# Side-chain swaps in a minibinder against methyltransferase tdiE

The target, methyltransferase tdiE from Colletotrichum (possibly one domain of it): MRSNLEPGGWVELQEVDLYPTSDDETLKPDSNLIKWCNLLQEASNKFGRPFFRIAPLKDVMTEVGFVDVSLTVTKWPSNAWPKDKKWKEIGIWNGENMMNGLEGFSMAALTRGHDWTREEVNVFLIDVRKEIKDKNTHAYWPVYFITGRKPEKDTTA

The starting 65-residue minibinder: MEEFVKLIVELLRRVYERYGLAPLAHVIRIIMERTGVTEEDLLKFMNEEDKKVLERIKEREGEPF

In silico complex, binder last:
């Protein structure tokens, strides 16, 4: 772990995109999974905590004086749909995390943000869970990693 | 630590200038969670305008961080 007090201190920002995508168009824009994302974004806007992708921060960090600024994008699959063993294992992990947290993550947004009853939320989440588990939908969440370091003041001495 | 936090304050100021209040609130949350920098740390290097912006975030969200 880099020390923030040392010359060359590093910051690492990690953020999962709210919206999944697919490379082969199997995730449709009118899917219940995308509808779920839209509802979350709308609620977050109302709460004053909009989801904001951090990818543009790479340029901002460079502009304000961070050096060695790098953006890496990793794909977290929705489930075990990838054929490659590494990505399949990541997808199993991500899918389980989503299943375990889906209700808690969604309930405040949909009840307080959209005035749904808890029963309406639970019924809708049935469809969302089905889409997350659907191996024919090759969805993944982009994950952004931005690193940058504090420049050293004077390296000539 | 002081130079690092000053750089973060400059970053936050630029985010507000370019993207506005709501994206700033999001970025502050991420930075505090990922770097361990506290509001107290940030306040040491914020000017009066920065502090007013921070207060506007709190008015919209209560305790956003």
């Amino acid at each position: 772990m880099r020390s923030n007090l040392e010359p060359g201190g590093w910051v690492e920002l990690q953020e999962v995109d709210l919206y999944p995508t697919s490379d082969d168009e199997t995730l449709k824009p009118d899917s219940n999974l995308i509808k779920w994302c839209n509802l979350l974004q709308e609620a977050s806007n109302k709460f004053g905590r909009p989801f904001f992708r951090i990818a543009p921060l790479k340029d901002v960090m460079t502009e304000v004086g961070f050096v060695d600024v790098s953006l890496t994008v990793t794909k977290w699959p929705s489930n075990a749909w990838p054929k490659d063993k590494k990505w399949k294992e990541i997808g199993i992990w991500n899918g389980e995390n989503m299943m375990n947290g889906l209700e808690g993550f969604s309930m405040a947004a949909l009840t307080r943000g959209h005035d749904w009853t808890r029963e309406e939320v639970n019924v809708f989440l049935i469809d969302v869970r089905k889409e997350i588990k659907d191996k024919n939908t090759h969805a993944y969440w982009p994950v952004y990693f931005i690193t940058g370091r504090k420049p050293e003041k004077d390296t000539t001495a | 630590m002081e130079e690092f936090v000053k750089l973060i304050v400059e970053l936050l100021r630029r985010v507000y200038e370019r993207y506005g209040l709501a994206p700033l609130a999001h970025v502050i949350r991420i930075i505090m969670e990922r770097t361990g920098v506290t509001e107290e740390d940030l306040l040491k290097f914020m000017n009066e305008e920065d502090k007013k912006v921070l207060e506007r975030i709190k008015e919209r969200e209560g305790e956003p961080f």

The target site includes a strand running from Trp10 to Gln14, a helix bearing Leu57, Val60, Met61, Glu63 and Val64, and loops carrying Arg49, Phe52, Phe66 and Lys150. The binder faces it mainly with its first two helices.

All structures and outcomes here are computed rather than measured, with each swap's effect inferred from a modelled interface. Each design is compared with the template, meaning the best design so far.

## Design 1: I8Y and R18K

What do an added ring and a different positive side chain do in the binder's first helix?

Prediction: Binding is essentially unchanged in the model, so the template stays. Binder Ile8 only grazes target Phe66, whereas Tyr8 rests against it and target Val11. Lys18 preserves the binder's salt bridge to target Glu63.

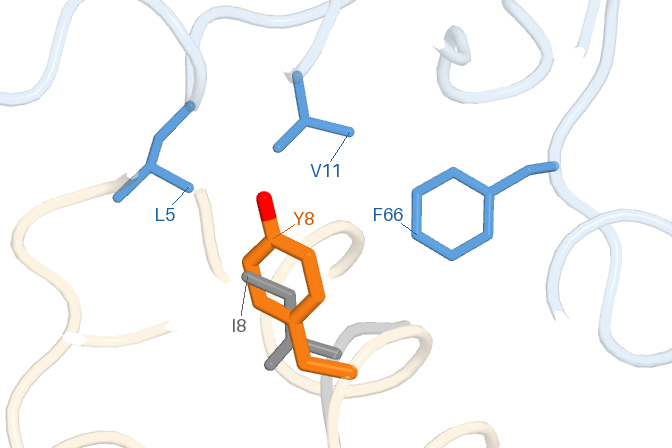
I8Y near target Leu5, Val11 and Phe66, with the old side chain gray, the new one orange and target residues blue. In every panel, a dashed line is a polar contact in that particular model; only those that persist from model to model count as bonds in the text.

## Design 2: L11F

How does phenylalanine compare with leucine at binder position 11?

Prediction: Predicted binding is stronger, and this design becomes the template. Leucine contacts target Val60 and Met61, while the ring also reaches target Leu13, Leu57, Val64 and Phe66. It probably fills the hydrophobic hollow between strand and helix more completely.

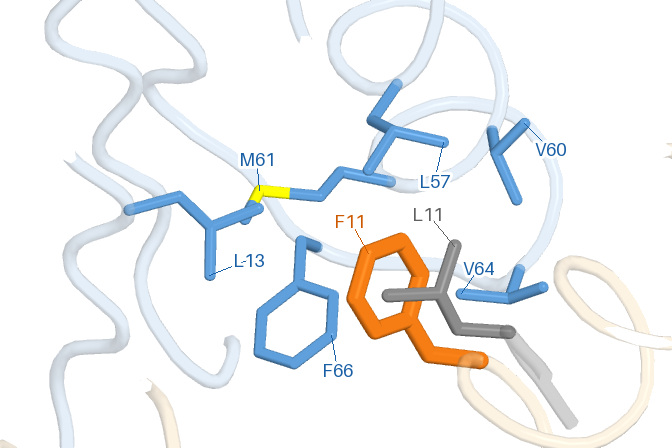
L11F among target Leu13, Leu57, Val60, Met61, Val64 and Phe66.

## Design 3: I8V and I30A

What follows from shortening two binder isoleucines?

Prediction: The design ties with the template in silico and is set aside. Binder position 8 nearly loses contact with target Val11, as does position 30 with target Leu13. Neither hydrophobic contact seems essential.

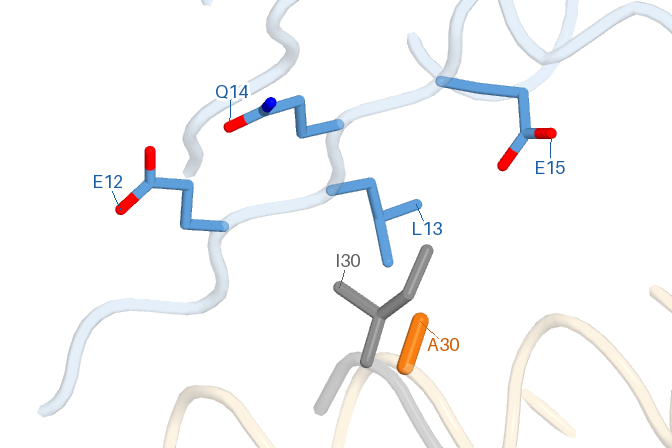
I30A beside target Glu12, Leu13, Gln14 and Glu15.

## Design 4: E10D

Does the length of the acid at binder position 10 matter?

Prediction: The modelled interface holds steady, and the template is kept. Aspartate lies against target Val64, which glutamate only brushes, but an acid probably gains little from a nonpolar neighbour.

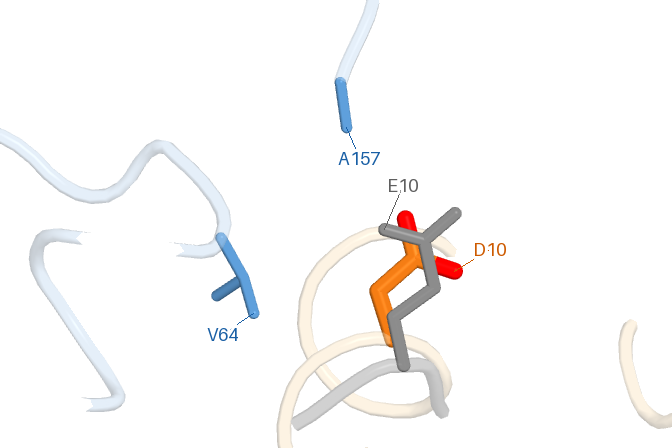
E10D with target Val64 and Ala157.

## Design 5: F4Y and E10L

What if the binder's ring at position 4 gains a hydroxyl and position 10 turns hydrophobic?

Prediction: Computed binding hardly moves, and neither swap is kept. Tyrosine retains phenylalanine's contacts with target Gly9, Trp10, Val11 and Lys150, adding target Leu5 and a hydrogen bond to the Trp10 backbone. Binder Leu10 settles against target Val64. These additions bring no evident benefit.

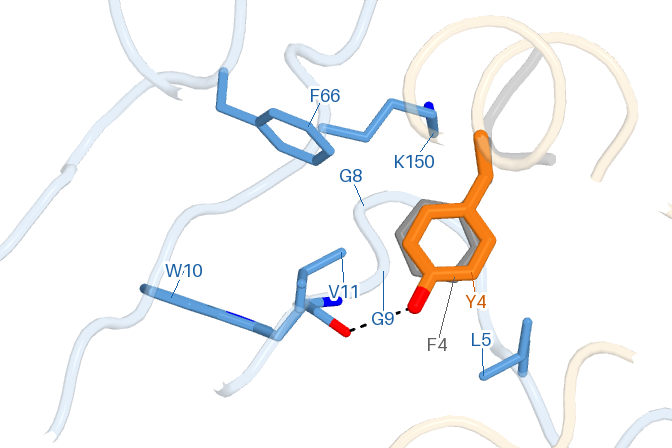
F4Y near target Leu5, Gly9, Trp10, Val11 and Lys150.

## Design 6: T35F

How does a large nonpolar ring fare at binder position 35?

Prediction: The design underperforms badly in silico and is dropped. Binder Thr35 skims target Trp10 and Val11, while Phe35 presses against target Val11 and Glu12. The ring may cover polar groups on Glu12 without offering them a partner.

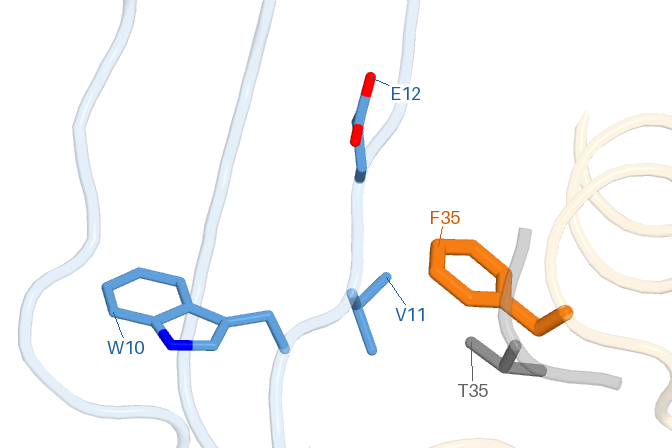
T35F beside target Trp10, Val11 and Glu12.

## Design 7: H26R and T35H

What about a polar ring there, together with arginine at binder position 26?

Prediction: Predicted binding is about level, leaving the template in place. Binder Arg26 forms a salt bridge with target Glu15, replacing histidine's hydrogen bond. Binder His35 contacts target Leu5, Val11 and Glu12 and hydrogen-bonds to the Glu12 backbone. That bond may explain why this ring is tolerated, although H26R could be masking a cost.

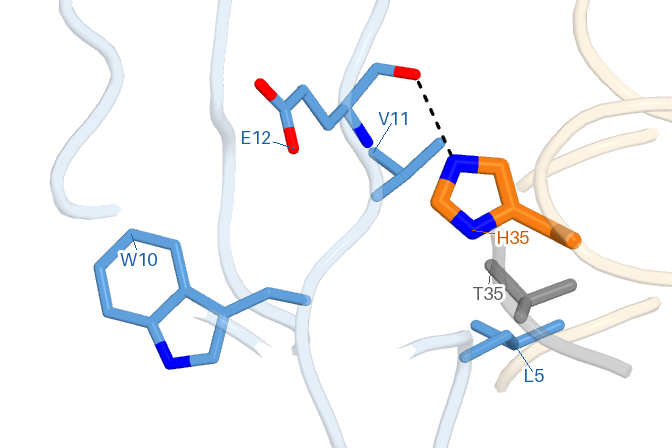
T35H with target Leu5, Trp10, Val11 and Glu12.

## Design 8: I8F and R18Y

What happens when binder positions 8 and 18 both become aromatic?

Prediction: The modelled interface deteriorates, and both swaps are discarded. Binder Phe8 keeps contact with target Val11 and adds Phe66. Binder Tyr18 meets target Val60 but trades the Glu63 salt bridge for a hydrogen bond. Since design 1 tolerates a ring at position 8, the lost charge is the likelier cause, though it is not isolated.

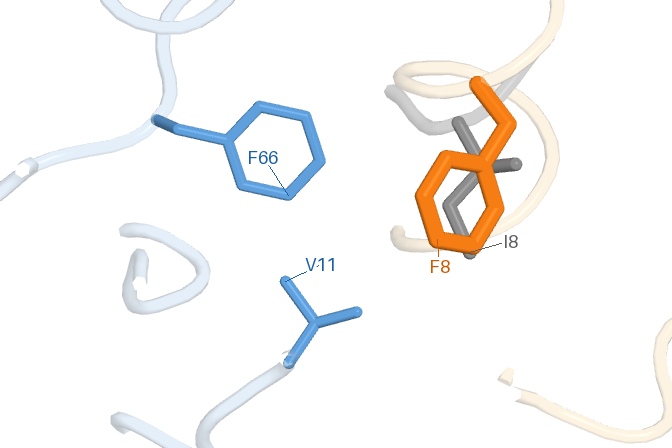
I8F next to target Val11 and Phe66.

## Design 9: F4L and P23S

How does the binder respond to leucine at position 4 and serine at 23?

Prediction: It performs much like the template in silico and does not replace it. Binder Leu4 gives up target Trp10 but picks up Leu5 and Phe66, suggesting that a ring is optional here. Serine touches target Phe52, as proline does.

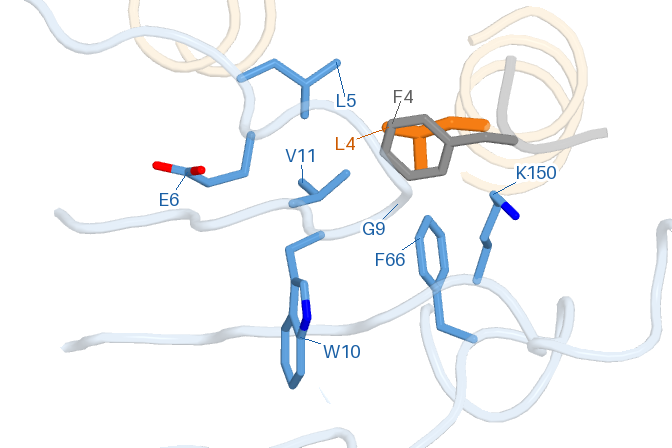
F4L near target Leu5, Gly9, Trp10, Val11, Phe66 and Lys150.

## Design 10: L7A and E10M

What comes of alanine at binder position 7 and methionine at 10?

Prediction: Predicted binding is far weaker, so the template stands. Binder Leu7 spans target Val64, Gly65, Phe66 and Lys150, whereas alanine meets only Phe66 and Pro151. Methionine, like glutamate, scarcely reaches target Val64. Other swaps at position 10 are tolerated, so the lost leucine packing is the main suspect.

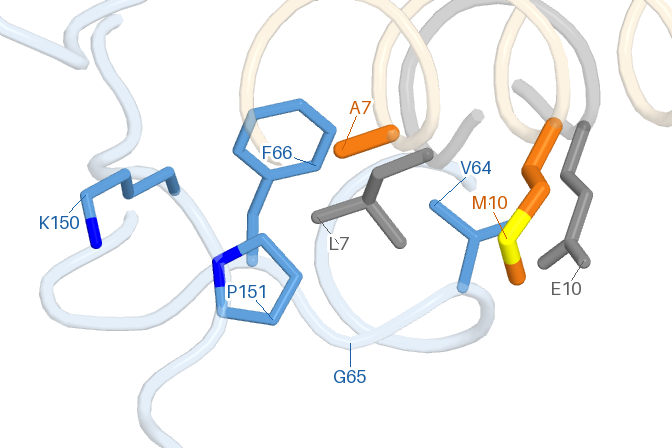
L7A and E10M with target Val64, Gly65, Phe66, Lys150 and Pro151.

## Design 11: E3Y and R60Y

What if tyrosines replace two charged binder residues?

Prediction: The modelled interface is about as good as before, and neither swap is adopted. Binder position 3 exchanges a salt bridge with target Lys153 for contact with Pro151. Binder position 60 keeps its hydrogen bond to the target Gly48 backbone while its packing shifts to Arg49. Neither charge appears essential.

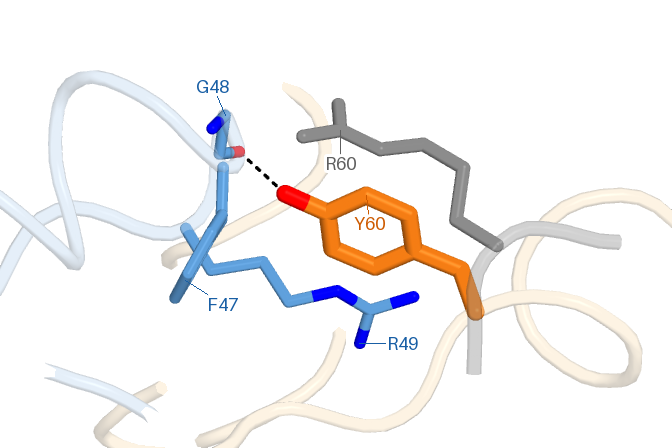
R60Y beside target Phe47, Gly48 and Arg49.

## Design 12: F11W

How does a still larger ring do at binder position 11?

Prediction: The modelled interface deteriorates sharply, and Phe11 stays. Tryptophan touches the same target residues as phenylalanine, so the contacts alone do not explain the loss. Plausibly, leucine underfills the hollow, phenylalanine fits and tryptophan crowds it.

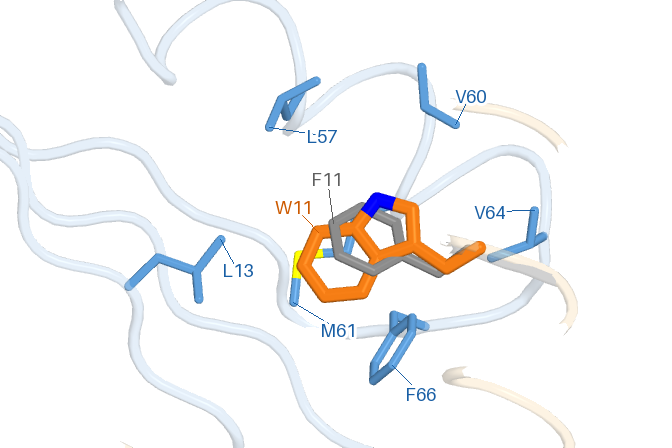
F11W among target Leu13, Leu57, Val60, Met61, Val64 and Phe66.

## Design 13: L7V and R18Q

What is the effect of valine at binder position 7 with glutamine at 18?

Prediction: This pair underperforms by a wide margin in silico and is dropped. Valine keeps target Val64 and Phe66 and gains Pro151, but loses Gly65 and Lys150. Glutamine forfeits the salt bridge to target Glu63. Both changes echo earlier setbacks, and either could be responsible.

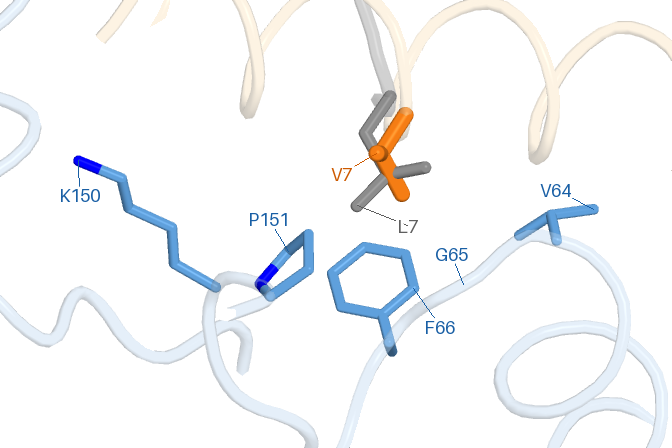
L7V with target Val64, Gly65, Phe66, Lys150 and Pro151.

## Design 14: I30Q and R34Y

What do an amide and an aromatic ring do in the binder's second helix?

Prediction: The modelled interface improves, and both swaps enter the template. Binder Gln30 keeps isoleucine's contact with target Leu13 and adds Gln14, hydrogen-bonding to its backbone. Binder Tyr34 gives up arginine's salt bridge with target Glu12 to lie along Trp10, Val11 and Glu12. An exposed strand offers both backbone partners and surface for a ring, so either swap may contribute.

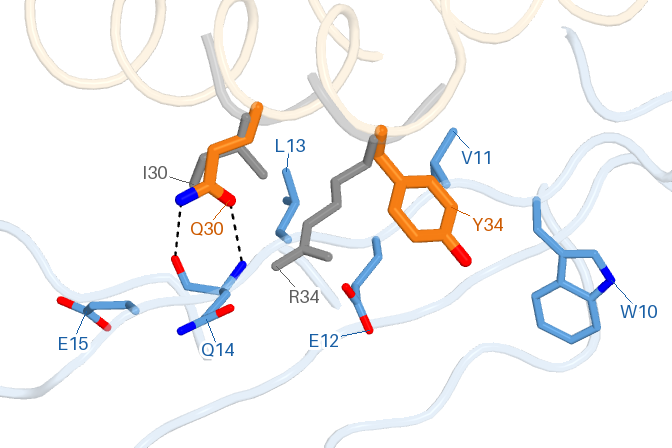
R34Y and I30Q along target Trp10 through Glu15.

## Design 15: E10A

What happens when binder Glu10 is trimmed to alanine?

Prediction: Expected binding stays much the same, so the template keeps glutamate. Both side chains contact target Val64, suggesting that the acid group adds little.

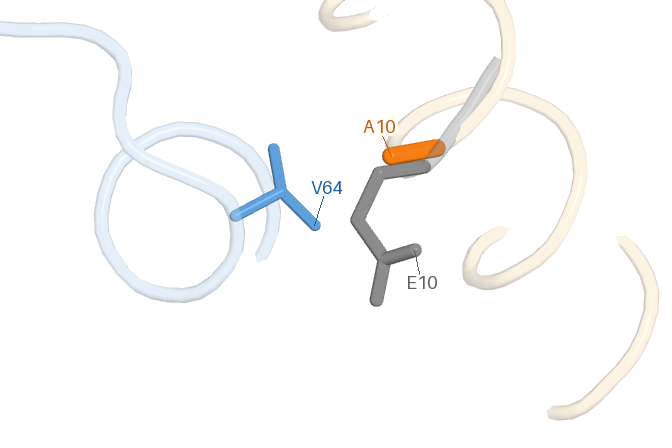
E10A beside target Val64.

## Design 16: I31M and F45M

How do methionines fare at binder positions 31 and 45?

Prediction: The design roughly matches the template in silico and is not carried forward. Binder Met31 adds target Val11 to isoleucine's contact with Leu13, without evident gain. Neither residue at binder position 45 touches the target consistently.

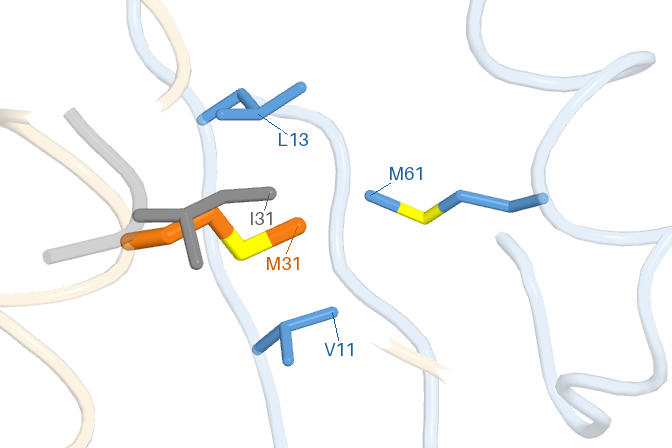
I31M near target Val11, Leu13 and Met61.

## Design 17: H26M and I31M

And if the methionines sit at binder positions 26 and 31?

Prediction: This design outperforms the template in silico and replaces it. Binder Met31 again reaches target Val11 and Leu13, while Met26, like histidine, rests against target Phe52. Design 16 points to H26M or the combination as the source of the gain. The partner at position 26 is unchanged, but a flexible nonpolar chain may fit that ring better.

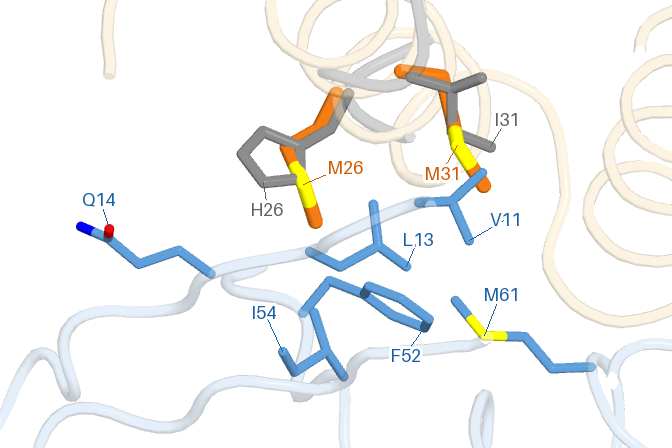
H26M and I31M with target Val11, Leu13, Gln14, Phe52, Ile54 and Met61.

## What the target wants from a binder

Design 17 is the best overall, carrying L11F, H26M, I30Q, I31M and R34Y. Its predicted binding is far stronger than the starting design's, and its interface is modelled with confidence.

Its sequence: MEEFVKLIVEFLRRVYERYGLAPLAMVIRQMMEYTGVTEEDLLKFMNEEDKKVLERIKEREGEPF

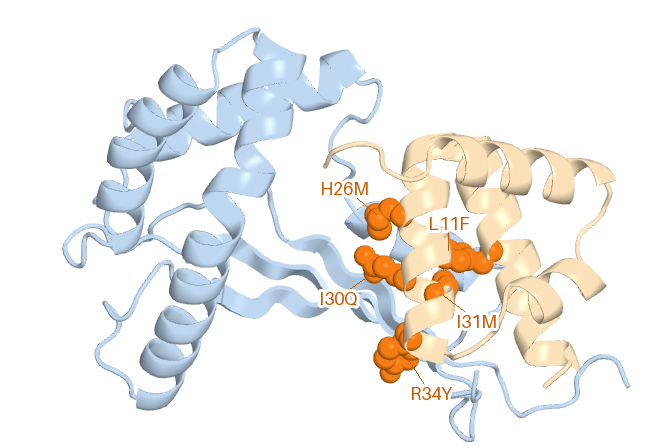
The whole final complex, with the target pale blue, the binder pale orange and side chains that differ from the start as orange spheres.

On the binder's first helix, the predictions favor phenylalanine at position 11, in the hollow lined by target Leu13, Leu57, Met61 and Phe66. Paired swaps also suggest keeping leucine at 7, against the target's Gly65 and Phe66 loop, and a positive charge at 18, opposite target Glu63. Binder position 4 accepts a ring or leucine, and position 10 accepts varied side chains.

On the second helix, they favor glutamine at 30 together with tyrosine at 34, supplying a backbone hydrogen bond and packing along the target strand. Methionines at binder positions 26 and 31 are likewise favored as a pair, covering target Phe52, Val11 and Leu13.

The predictions disfavor tryptophan at binder position 11 and phenylalanine at 35, and probably a smaller residue at 7 or an uncharged one at 18. Extra contacts often leave predicted binding unchanged, so matching size and polarity to each patch appears to matter more than adding bulk.